The target was a histidine phosphatase family protein from a Betaproteobacteria bacterium.

Target sequence: MKVLSLLRHATALKDPRFKDFDRPLEPSGERDALRLGMLLRDAQTGFDRILCSPAVRTARTANLLLQSMGLPQVTIEFEKALYASSVDRLLRIIAKADDSVDRLLIVGHNPELSELAILLSPAADELSPCTLVNLCWQSTGWLGLELTPPTEFSALQPPY

Starting minibinder: MRKLVKLKKMTEKMYRASLPDYVVNIKIEKGKAEVFVDEKGNLELRLKGKVRANIFNLKLPPEERKPLIILVEDGEIVVKILN

A model of the two together, with the target as the first chain:
Amino acid sequence: MKVLSLLRHATALKDPRFKDFDRPLEPSGERDALRLGMLLRDAQTGFDRILCSPAVRTARTANLLLQSMGLPQVTIEFEKALYASSVDRLLRIIAKADDSVDRLLIVGHNPELSELAILLSPAADELSPCTLVNLCWQSTGWLGLELTPPTEFSALQPPY
Amino acid sequence: MRKLVKLKKMTEKMYRASLPDYVVNIKIEKGKAEVFVDEKGNLELRLKGKVRANIFNLKLPPEERKPLIILVEDGEIVVKILN
């Protein structure tokens, strides 16, 4: 079984003093990331591998998520190709994941995360900030998942 | 008689046609897409430009709903799906 988790970073400042790459989270975005992580902790959710865009807002979202999940020791792998990415790049990254990885988290950006989720699942909608989408397949590998139906879909948002 | 299906805008470039027996998710990079359905539930997709369409058959159990994937890189295609 393979579980693909897609997380859109939490709400970030729209402040022209920051380059896009460097835009930090809003205080509300930081609270949302922590609240989402608490939901995942209560559900005893974990990840085998975490790929994150190196942008400040995605890195901060991932760090806060792991902190509140009680998993601060899990390594976040920063992948340049996740910044200003595309559906095609995302699919290639997913396809290259080692088959021993069962639970893959990607922390990234819209529009490409929303576009990927919508293309993979008839139930998916646009991801609001700090939304976690989970897609499950009865598969032993990551290659060609877009050609097979996911067996499960869920979307989790920070409470309130 | 076939009727034009109203597409729901999902994102800036993503659209969805929701029908009793099908969901069609369409990404339009360039150009346009139209979806028609007739009284028997047959689909006709008209895709022009740079477009991707993923068609899910809801009559199948969820675990068997392989997406039919149509990619148009440059040009125009009419795809007909018999219900």

Every structure and every effect on binding described here was computed, not measured.

## Mutant 1: M10L

M10L was predicted to be harmless, and the starting design remained the baseline. M10, in a binder loop, had rested against target I118 and D125. Leucine kept only I118, suggesting that the longer reach of methionine mattered little.

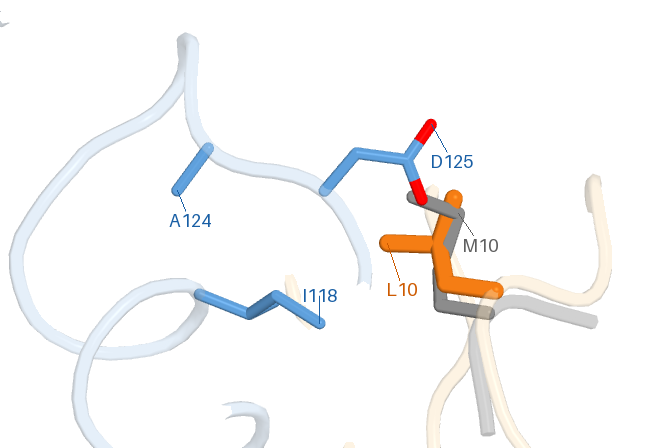
M10L beside target I118, A124 and D125, with the old side chain gray, the new one orange and target residues blue. The close-ups each come from a single predicted structure, whose polar contacts are dashed; the text goes by what most predictions agree on, which may be fewer bonds.

## Mutant 2: R16M/E64R

Computed binding went down with R16M/E64R, and the pair was dropped. R16, on the binder's second strand, had hydrogen-bonded to the backbone of target P122 and A124, which a methionine side chain cannot do. E64, in a loop, had only grazed target P149. The lost donor is a plausible cause, but the mutant could not be placed reliably and neither mutation was tested alone.

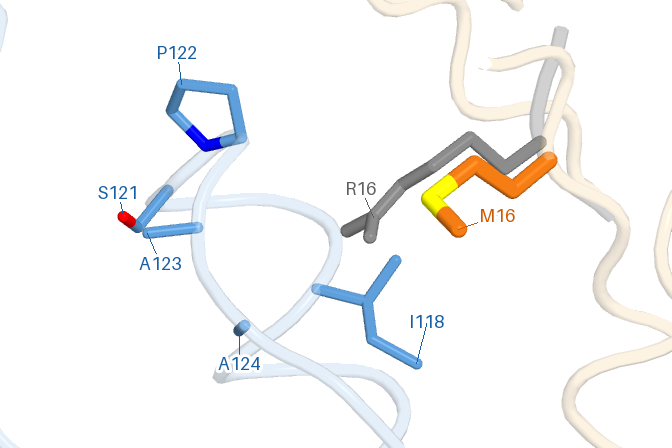
R16M near target I118 and S121 through A124.

## Mutant 3: N54D

N54D lowered predicted affinity and was not kept. N54, on the binder's sixth strand, had leaned on target L119 and hydrogen-bonded to its backbone. Aspartate is nearly the same shape but replaces the amide donor with a negative charge, a poor partner for a backbone carbonyl. This explanation is an inference, since the mutant's binding mode was uncertain.

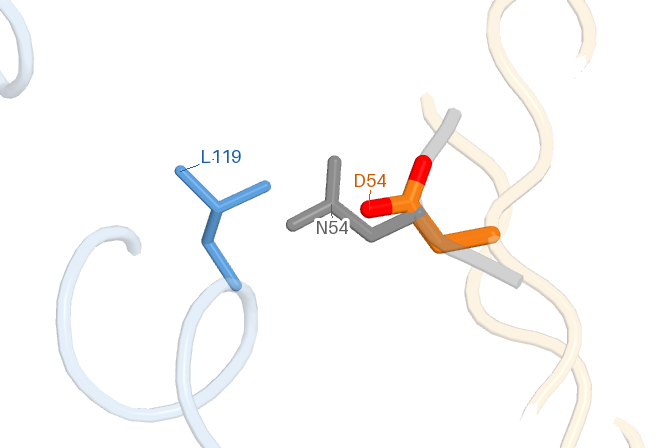
N54D next to target L119.

## Mutant 4: R16H/K66E

R16H/K66E was predicted to be harmful, leaving the baseline unchanged. Histidine can donate hydrogen bonds but may have been too short to reach the target's P122 and A124 backbone as arginine had. K66E reversed the charge of a binder loop residue lying against target P149. With no dependable model of the complex, the two effects could not be separated.

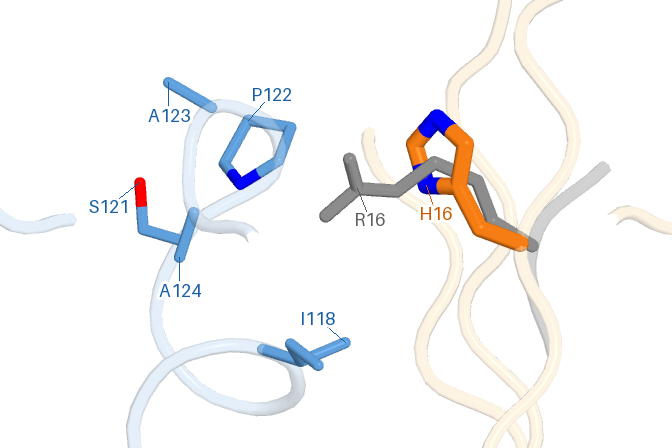
R16H, laid onto the baseline's pose, with target I118 and S121 through A124.

## Mutant 5: M14R/F56Y

Predicted affinity fell for M14R/F56Y, which was discarded. On the binder's second strand, M14 had covered target E115, I118 and L119, while F56 on the sixth lay over target L120, S121 and P122. Both mutations brought polar groups to largely nonpolar contacts, where shedding water could be costly. Either might have been responsible, and the mutant's placement was unclear.

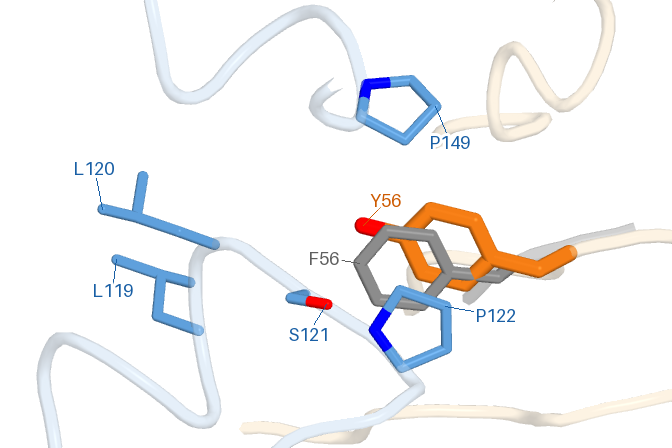
F56Y among target L119 through P122 and P149.

## Mutant 6: N54H/I69Q

Computed binding held about level with N54H/I69Q, so the baseline stood. H54 preserved both the contact with target L119 and the hydrogen bond to its backbone, consistent with a neutral donor sufficing there. On the binder's seventh strand, I69 had brushed target E146 and L147, whereas glutamine made no lasting contact. Binder R52 gained a salt bridge to target D88 and F56 reached target P149, while binder K27 stopped leaning on target E115.

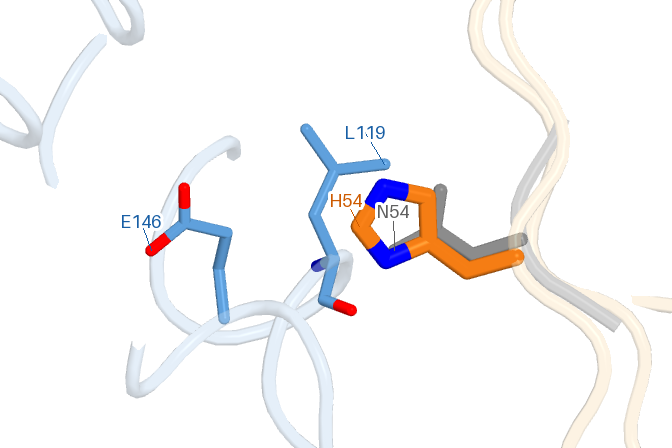
N54H with target L119 and E146.

## Mutant 7: F56M

F56M raised predicted affinity sharply and became the baseline. Methionine retained target L120 and P122, giving up S121 for P149. Binder R16 now touched target P122 and added hydrogen bonds to the backbone of I118 and S121, although binder M10, T11 and M14 lost target D125, E126 and L119, respectively. The flexible side chain may have let this particular design settle differently, so the gain need not reflect a general preference for methionine.

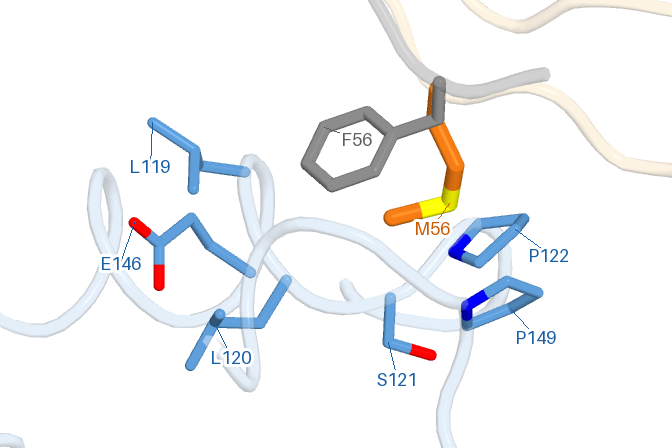
F56M, with the old binder laid onto the new pose, beside target L119 through P122, E146 and P149.

## Mutant 8: P67V/I81V

With P67V/I81V, computed binding went up by a large margin, and both mutations joined the baseline. P67, in a binder loop, had made no stable contact. V67 formed a backbone-to-backbone hydrogen bond with target L147 and nestled against L147, T148 and P149. Unlike proline, valine has a backbone NH to offer. Position 81, on the eighth strand, stayed clear of the target, so P67V was the likelier contributor, though it was not isolated.

Binder M10, T11 and M14 also recovered their lost contacts. Meanwhile binder M56 left target P149, and binder R16 and R65 lost hydrogen bonds to the backbone of target I118 and L147, respectively.

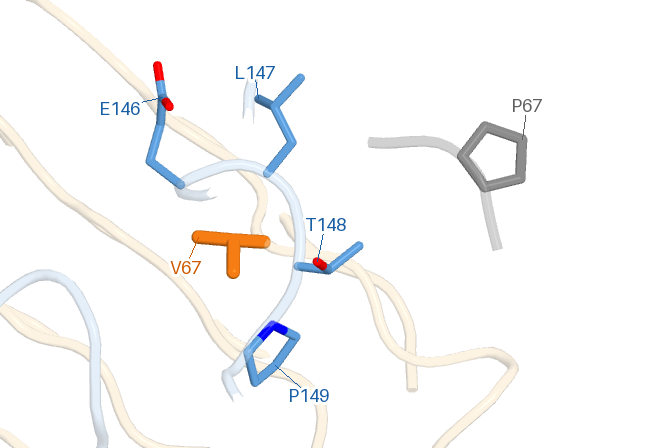
P67V, with the old binder laid onto the new pose, along target E146 through P149.

## Mutant 9: R65I

R65I was predicted to be harmful and was set aside. Isoleucine at this binder loop position still touched target P149, as arginine had. However, binder V67 lost P149 and M56 lost target S121, while R16 regained its bond to the target's I118 backbone. The branched side chain may have disturbed its neighbors, but the contacts explain the decline only partly.

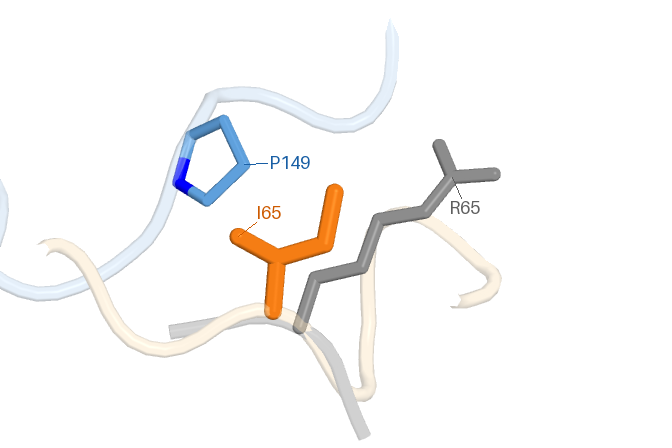
R65I against target P149.

## Mutant 10: M56S/V67T

Computed binding dropped with M56S/V67T, and the baseline was retained. Where methionine had covered target L120 through P122, serine merely skimmed P122 and P149. T67 kept the backbone bond and contact with target L147 but lost T148 and P149, and binder R16 no longer rested on target P122. Both mutations removed nonpolar surface, which probably loosened the fit.

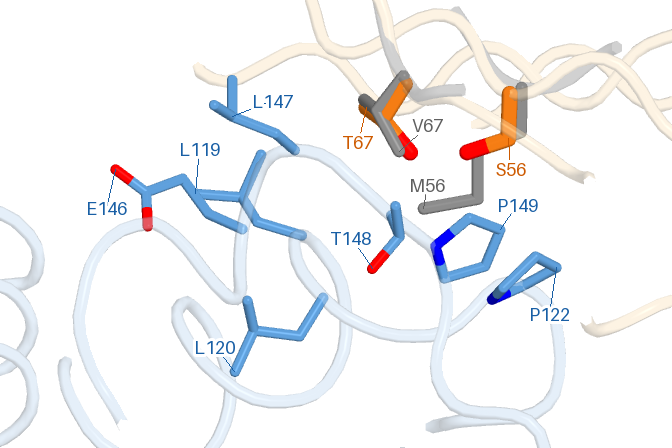
M56S/V67T with target L119, L120, P122 and E146 through P149.

## Mutant 11: N54K

Predicted affinity fell steeply with N54K, which was rejected. No trustworthy binding mode emerged to replace the one in which asparagine bonded to target L119. Lysine is a donor too, but it is long and charged. Taken with aspartate and histidine, it suggested that this position suits a compact, neutral donor.

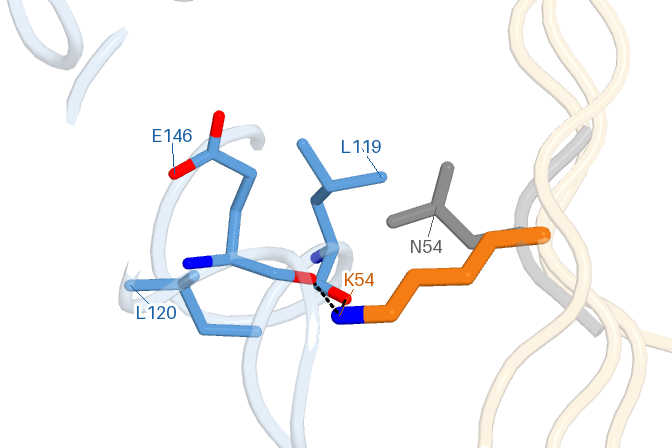
N54K near target L119, L120 and E146.

## Mutant 12: R65Q/V67A

R65Q/V67A was predicted to be very harmful and was not adopted. Q65 still met target P149. A67 kept its backbone bond and contact with target L147 but fell short of T148 and P149, so that bond alone was apparently not enough. Farther away, binder N54 lost its hydrogen bond to target L119, N25 lost contact with L119 and T11 with target E126. Binder R16 did regain its bond to target I118.

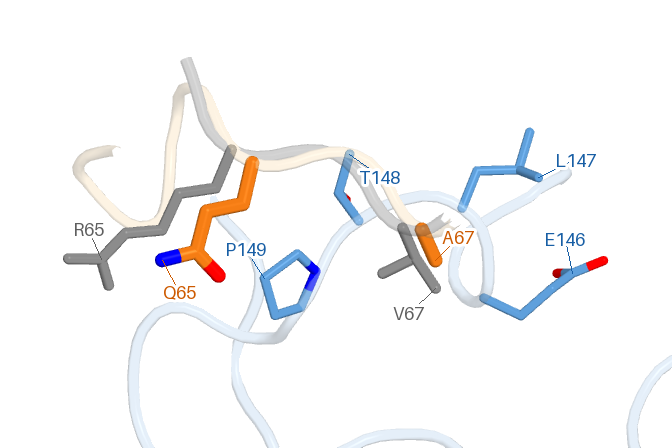
R65Q/V67A alongside target E146 through P149.

## Mutant 13: N54Y/V67P

N54Y/V67P sent computed binding far down, and the baseline stayed. Tyrosine was probably too bulky to reproduce asparagine's bond to target L119, while proline removed the backbone NH available for pairing with target L147. The complex was too uncertain to show which mattered more.

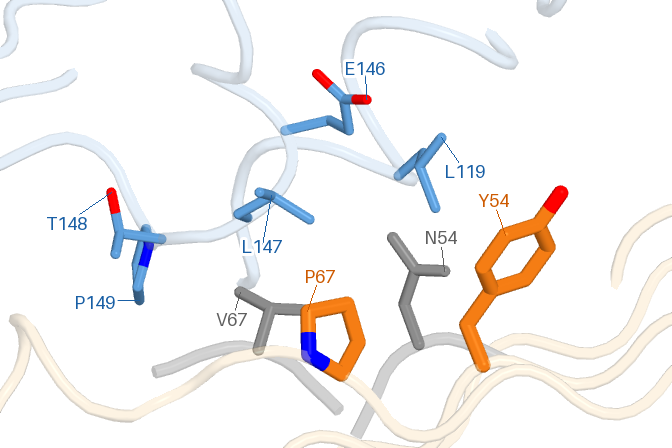
N54Y/V67P with target L119 and E146 through P149.

## Mutant 14: R16A/V67A

A large fall in predicted affinity followed R16A/V67A, and neither mutation was kept. Binder R16 had touched target P122 and bonded to the backbone of S121, P122 and A124, while V67 had covered target L147 through P149. Alanines presumably weakened both patches, although the mutant could not be positioned with confidence.

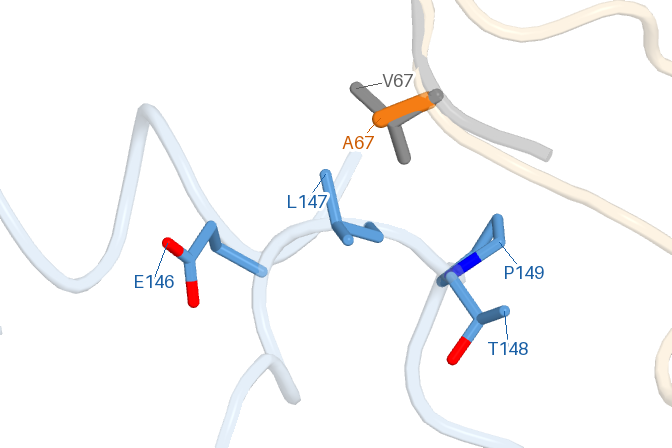
V67A, laid onto the baseline's pose, beside target E146 through P149.

## Mutant 15: M10L/M56F

M10L/M56F was predicted to be helpful and became the baseline. L10 again held target I118 without D125. F56 covered target L120 through P122, as methionine had, and added P149. Binder N25 gained a hydrogen bond to the target's S121 backbone but left L119, while binder R16 lost its S121 bond and its nonpolar contact with P122.

M10L alone had made little difference earlier, which points to the ring, although neither mutation was isolated in this background. Since the opposite swap at 56 had once helped, the better side chain probably depended on its surroundings, which now included V67.

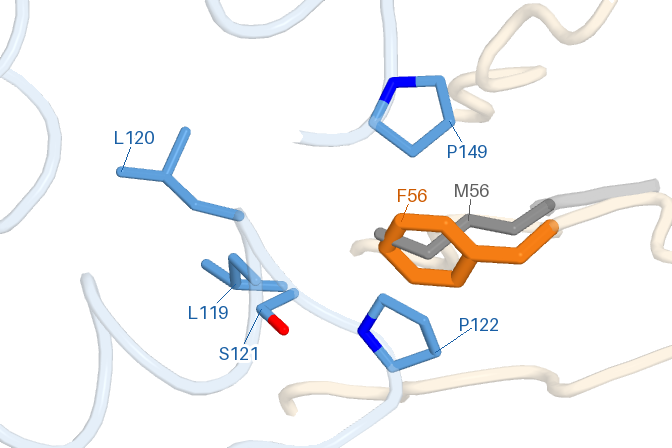
M56F against target L119 through P122 and P149.

## What the target favors

The best design carried M10L/P67V/I81V relative to the start, with far higher predicted affinity and a confidently modelled interface.

Final minibinder: MRKLVKLKKLTEKMYRASLPDYVVNIKIEKGKAEVFVDEKGNLELRLKGKVRANIFNLKLPPEERKVLIILVEDGEIVVKVLN

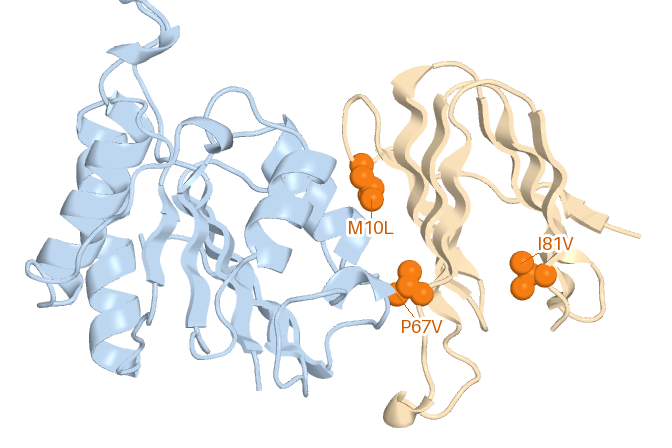
The final complex, with the target pale blue, the binder pale orange and side chains differing from the start as orange spheres.

The predictions favored a binder that combines hydrogen bonds to the target's exposed backbone with nonpolar cover over its I118 to P122 and L147 to P149 stretches. The donors were binder R16, reaching target P122 and A124; N25, reaching I118 and S121; and N54, reaching L119, where histidine also appeared acceptable. Binder position 56 suited a large nonpolar side chain, phenylalanine or methionine depending on context. Position 67 suited valine, which combined backbone pairing to target L147 with enough bulk to reach T148 and P149, and arginine was preferred at nearby 65.

Around this core, binder L10 and M14 covered target I118, V23 met P122, R52 met L119, and K27 formed a salt bridge with E115, though their separate contributions were not established.

The predictions argued most directly against either charge at binder position 54 and isoleucine at 65. On the weaker evidence of paired mutations, they also disfavored replacing R16, arginine at 14, tyrosine at 54, serine or tyrosine at 56, and proline, alanine or threonine at 67.